Interviewer: The starting design is an antibody Fv, and its target is an Arm DNA-binding domain-containing protein from Bacteroides ovatus.

Target: MRQTFSLLFFLKKRQNHMEGLHPIMVRITINGESTEVSTGQKSLIANWNIRLHQCVGSSAKQTNLFLKSIRFRLNQIYYQQTLYGQMTTSKKVRDTFTGADKKCIIYYRYLNCIMRV

Starting design: VH: DVQLQESGPSLVKPSQTLSLTCSVTGDSVTSDGWSWIRKFPGNRLEYMGYVFPNGFLIYNPSLKSRISITRDTSKNQYYLDLNSVTTEDTATYYCANTAGDYWGQGTLVTVSA VL: DIVLTQSPATLSVTPGNSVSLSCRASQSVSNYFHWYQQKSHESPRLLIKYVSERLSGIPSRFRGRGRGTRFRLSINSVETEDFGMYFCQQSAQLPPTFGGGTKLEIK

How does it sit?

Designer: All structures and binding effects here come from computation, not measurement. Numbering runs sequentially along each chain, with H: for heavy, L: for light and no prefix for the target.

The heavy chain lies against a target helix, with H:Phe56 on Phe72 and Asn75, and H:Tyr50, H:Phe52 and H:Thr98 on Tyr79. Tyr84, in the following loop, nestles among H:Ala99, L:His34, L:Leu46, L:Lys49 and L:Tyr50, hydrogen bonding to L:Tyr36 and L:Gln89. H:Asp27 forms a salt bridge with Arg2. Each trial modifies the incumbent, the best design so far.

Interviewer: For binding, is H:G100D an upgrade or a downgrade?

Designer: A predicted downgrade. This CDR-H3 glycine only grazes Tyr84, and with aspartate no reliable pose emerges. There may be little room for a charged side chain there.

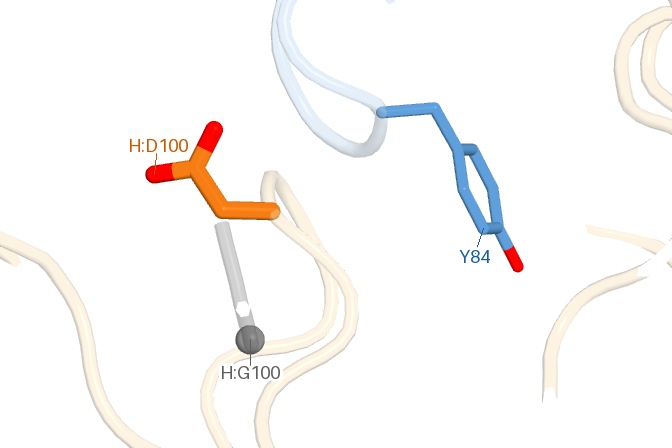
H:G100D beside Tyr84, with the old side chain gray, the new one orange and target residues blue. Only one of the repeated predictions is pictured each time, with dashes for its possible hydrogen bonds; the discussion ignores those that don't recur across predictions.

Interviewer: How does L:K49L bind compared with the incumbent?

Designer: Much more tightly, by prediction, so it takes over. The framework lysine lies against Tyr84 and hydrogen bonds to its backbone. Leucine keeps only the packing, and I infer that an uncharged neighbor suits the ring better. Elsewhere, H:Pro53, H:Asn54 and H:Phe56 gain contacts along the helix, while L:Tyr50 lets go of Leu83 and L:Glu53 of Gln86.

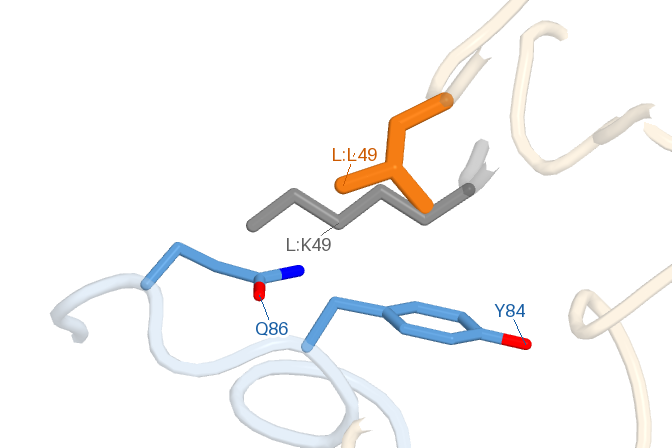
L:K49L with Tyr84 and Gln86.

Interviewer: Are L:H34I and L:Q89T likely to make the binder stickier?

Designer: No, likely less sticky. Isoleucine in CDR-L1 still meets Tyr84, but the shorter threonine in CDR-L3 loses glutamine's hydrogen bond to it. Tyr84 finds new partners in H:Tyr47 and H:Thr98, while light-chain contacts with Gln80 and Gln86 drop away. Neither replacement can be blamed separately.

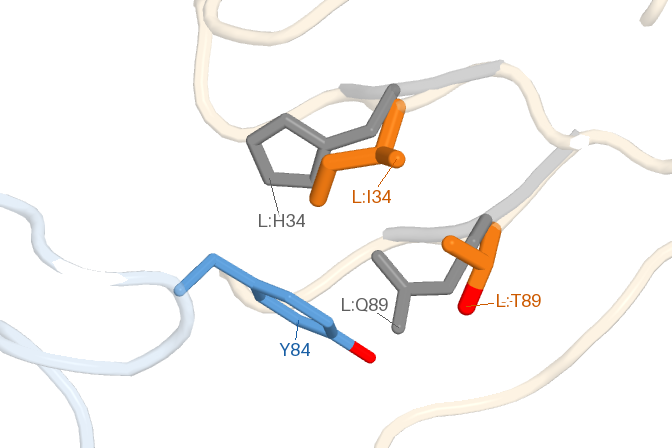
L:H34I and L:Q89T near Tyr84, with the old binder laid onto the new pose.

Interviewer: Pick the word for H:I58L with H:A99S: stronger or weaker?

Designer: Stronger, as modelled, and both carry forward. In CDR-H2, isoleucine merely brushes Gln76, whereas leucine rests on Phe72, a good hydrophobic match. Serine in CDR-H3 keeps alanine's contact with Tyr84, and L:Tyr50 loses a hydrogen bond to Gln86. The Phe72 contact may explain the gain, but the pair shares the credit.

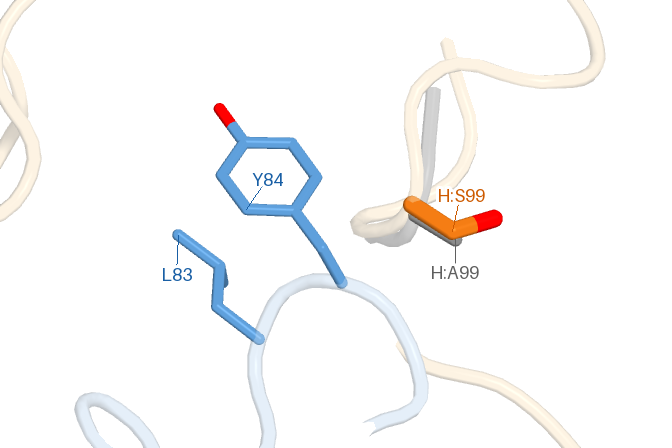
H:A99S with Leu83 and Tyr84.

Interviewer: Do H:L58T, L:Y50R and L:L94D amount to an upgrade or a downgrade?

Designer: A large predicted downgrade, with no dependable pose. The original residues rest on Phe72, on Tyr84 and Gln86, and on Gln80, respectively. Trading their nonpolar surfaces for polar or charged groups plausibly undermines several patches at once.

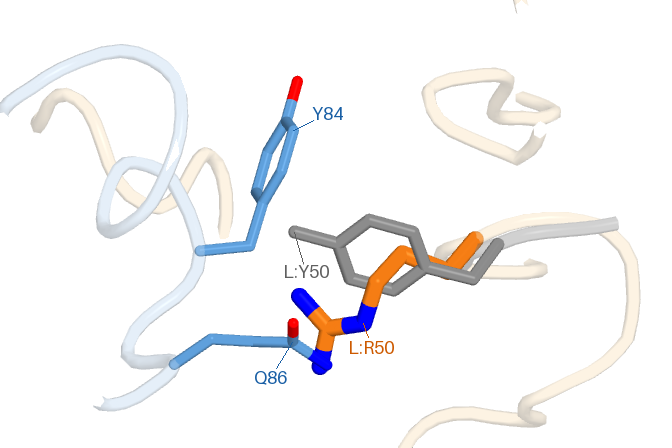
L:Y50R near Tyr84 and Gln86, with the variant laid onto the earlier pose.

Interviewer: How does the variant with H:D101G, L:A92H and L:P96A compare?

Designer: It is predicted to bind more tightly and becomes the incumbent. H:101, in CDR-H3, has no lasting target contact before or after. In CDR-L3, L:92 skims Gln80 either way, and L:96 loses a faint touch on Leu83. L:Tyr50 regains its bond to Gln86, while H:Tyr50 leaves Leu83. These contacts don't really explain the gain.

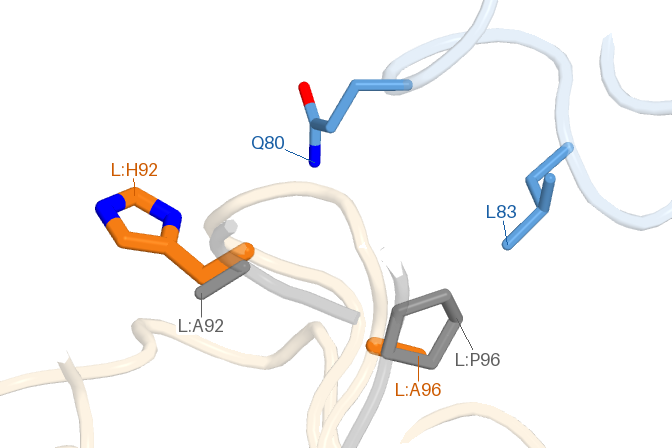
L:A92H and L:P96A with Gln80 and Leu83.

Interviewer: Would H:F52L, H:N54W and H:S99M make it stickier?

Designer: No, likely far less sticky, and the pose becomes uncertain. In CDR-H2, H:Phe52 covers Tyr79 and Leu83, and H:Asn54 hydrogen bonds to Asn75 and Tyr79. H:Ser99 sits at the edge of the Tyr84 loop. Leucine removes a ring, while tryptophan and methionine add bulk, so any of them could spoil the fit.

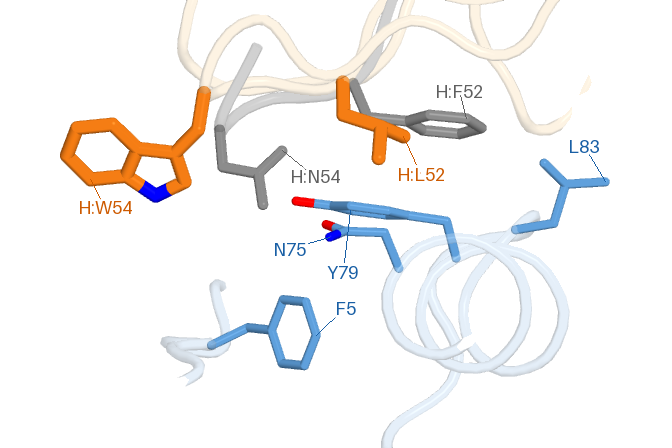
H:N54W and H:F52L near Phe5, Asn75, Tyr79 and Leu83, with the variant laid onto the earlier pose.

Interviewer: Stronger or weaker with H:F52L, L:Y50V and L:H92N?

Designer: Much weaker, in the prediction, with no trustworthy pose. L:His92 hardly meets Gln80, so I suspect the lost rings: H:Phe52 over Tyr79 and Leu83, and L:Tyr50 over Tyr84 and Gln86. Valine also cannot supply tyrosine's hydrogen bond to Gln86.

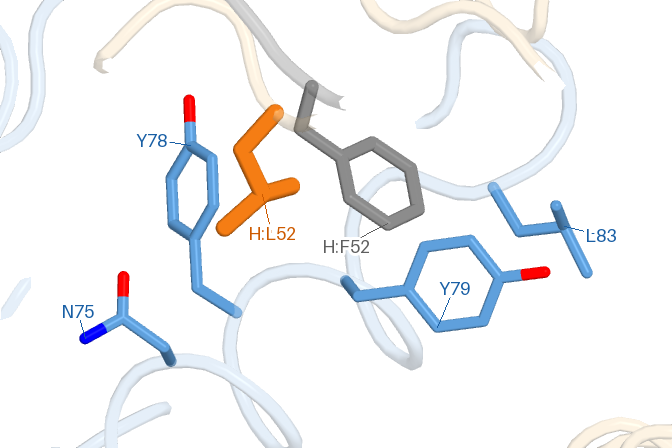
H:F52L with Asn75, Tyr78, Tyr79 and Leu83.

Interviewer: Is L:Y50R alone an upgrade or a downgrade?

Designer: A large computed downgrade. Arginine in CDR-L2 touches Gln86 and bonds to the Tyr84 backbone, but loses tyrosine's packing against Tyr84 and its bond to Gln86. The pose moves, separating H:Phe52 from Leu83, and L:Tyr32 and L:Ser91 from Gln80. A flexible cation seems a poor substitute for the flat ring.

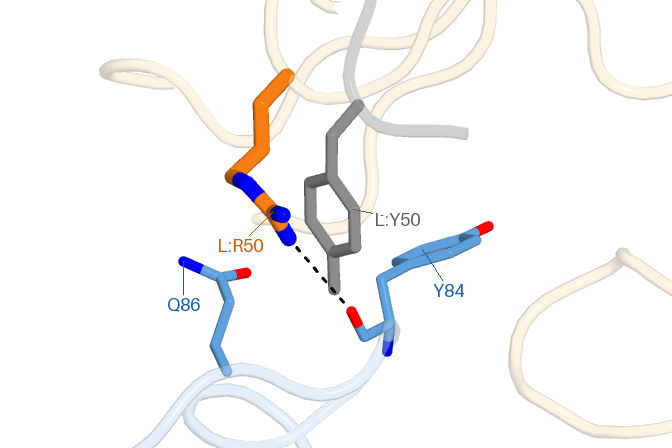
L:Y50R with Tyr84 and Gln86.

Interviewer: How does H:F52V bind next to the incumbent?

Designer: Far more weakly, as modelled. The smaller valine keeps Tyr79 but no longer reaches Leu83. The binder shifts, bringing H:Tyr47 and H:Tyr50 onto Leu83, while H:Pro53 and H:Asn54 lose contacts with the helix. Phenylalanine probably helps position the whole loop.

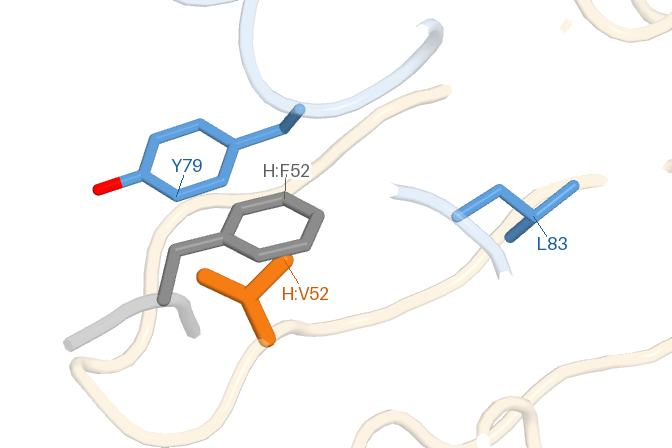
H:F52V with Tyr79 and Leu83.

Interviewer: Is H:F56I likely to add stickiness?

Designer: No, it is likely much less sticky, and no convincing pose appears. This CDR-H2 phenylalanine spans Phe72, Asn75, Gln76 and Tyr79. Isoleucine is hydrophobic too, but presumably lacks the broad face to cover two helical turns.

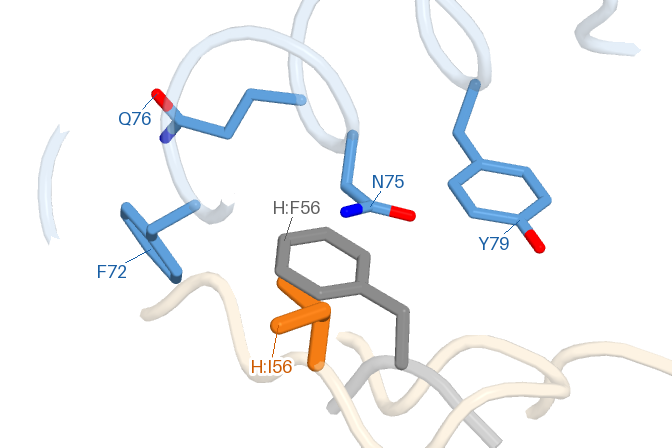
H:F56I with Phe72, Asn75, Gln76 and Tyr79.

Interviewer: Which word fits H:F52L, H:F56L and L:L49I, stronger or weaker?

Designer: Weaker by a wide predicted margin, with the pose unresolved. Both rings facing the helix are gone, and the side chain beside Tyr84 branches differently. Losing the rings is a plausible cause, though the effect of L:Ile49 can't be separated.

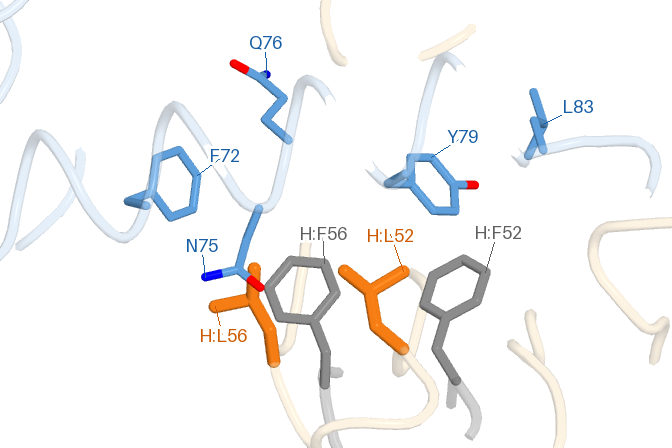
H:F56L and H:F52L with Phe72, Asn75, Gln76, Tyr79 and Leu83.

Interviewer: And H:F52Y, upgrade or downgrade?

Designer: A large predicted downgrade, without a reliable pose. Tyrosine retains the ring that meets Tyr79 and Leu83, adding only a hydroxyl. Taken with valine, that suggests a snug site that wants phenylalanine's size and has no place for a polar tip.

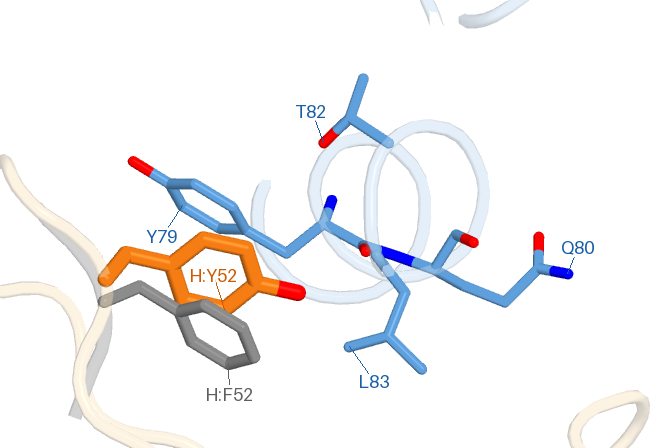
H:F52Y near Tyr79, Gln80, Thr82 and Leu83, with the variant laid onto the earlier pose.

Interviewer: Describe the binding with H:L58I, L:L49K and L:S91P.

Designer: It is expected to be far weaker than the incumbent's. The two reversions give up the Phe72 contact at H:58 and return a charge beside Tyr84, bonded to its backbone. Proline in CDR-L3 meets Leu83 and Tyr84 but loses serine's backbone bond to Gln80. L:His92 picks up a bond to Gln80, and L:Tyr50 loses its bond to Gln86. This fits the earlier preference for leucines, though proline may contribute.

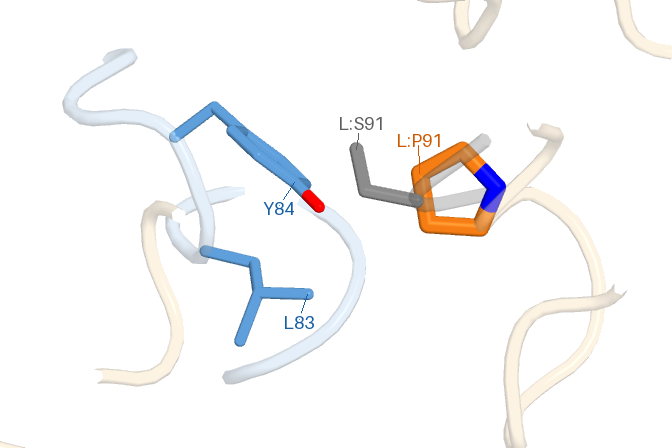
L:S91P with Leu83 and Tyr84.

Interviewer: Might L:S91Q with L:L94Q make it stickier?

Designer: No, likely far less sticky, with no credible pose. In the incumbent, these CDR-L3 residues make backbone hydrogen bonds to Gln80 and Gln76, respectively, and L:Leu94 also leans on Gln80 and Leu83. Glutamine could crowd the first site and be too polar for the second.

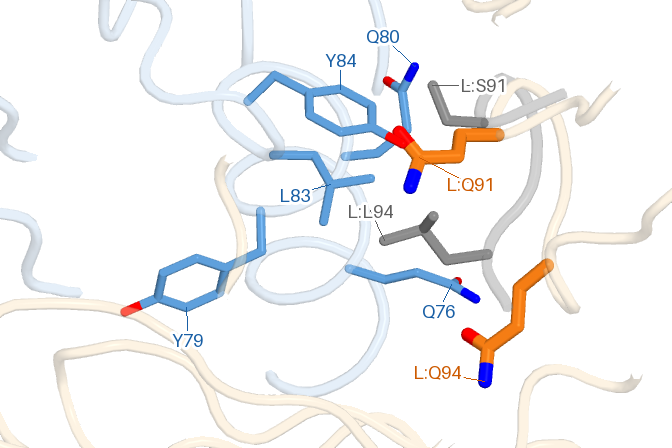
L:S91Q and L:L94Q near Gln76, Tyr79, Gln80, Leu83 and Tyr84, with the variant laid onto the earlier pose.

Interviewer: Stronger or weaker for H:F56E?

Designer: Much weaker, by prediction, and the pose is unsettled. Glutamate puts a charge where the ring lies between Phe72 and Tyr79. As with isoleucine, the missing aromatic face may be the problem.

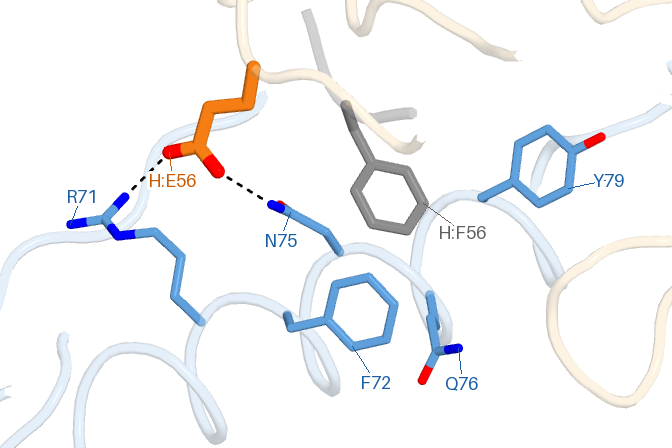
H:F56E with Arg71, Phe72, Asn75, Gln76 and Tyr79.

Interviewer: Which design comes out best, and what does this target want?

Designer: The one carrying L:K49L, H:I58L, H:A99S, H:D101G, L:A92H and L:P96A. Its predicted binding is far better than the starting design's, with a confidently modelled interface.

Final design: VH: DVQLQESGPSLVKPSQTLSLTCSVTGDSVTSDGWSWIRKFPGNRLEYMGYVFPNGFLLYNPSLKSRISITRDTSKNQYYLDLNSVTTEDTATYYCANTSGGYWGQGTLVTVSA VL: DIVLTQSPATLSVTPGNSVSLSCRASQSVSNYFHWYQQKSHESPRLLILYVSERLSGIPSRFRGRGRGTRFRLSINSVETEDFGMYFCQQSHQLPATFGGGTKLEIK

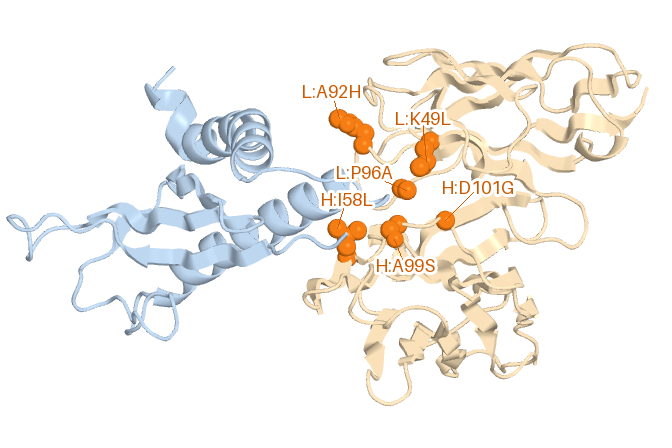
The final complex, with the target pale blue, the binder pale orange and side chains that differ from the start as orange spheres.

Designer: Along the helix, the predictions favor phenylalanine at H:52 and H:56, both meeting Tyr79. Around Tyr84, they favor leucine over lysine at L:49 and tyrosine at L:50, with L:Tyr36 and L:Gln89 supplying hydrogen bonds. Evidence from combined replacements, which is less direct, supports leucine at H:58 for Phe72, asparagine at H:54, serine at L:91 and leucine at L:94. The predictions argue against shrinking either phenylalanine, adding a hydroxyl at H:52, or placing charge at H:56, H:100, L:49 or L:50.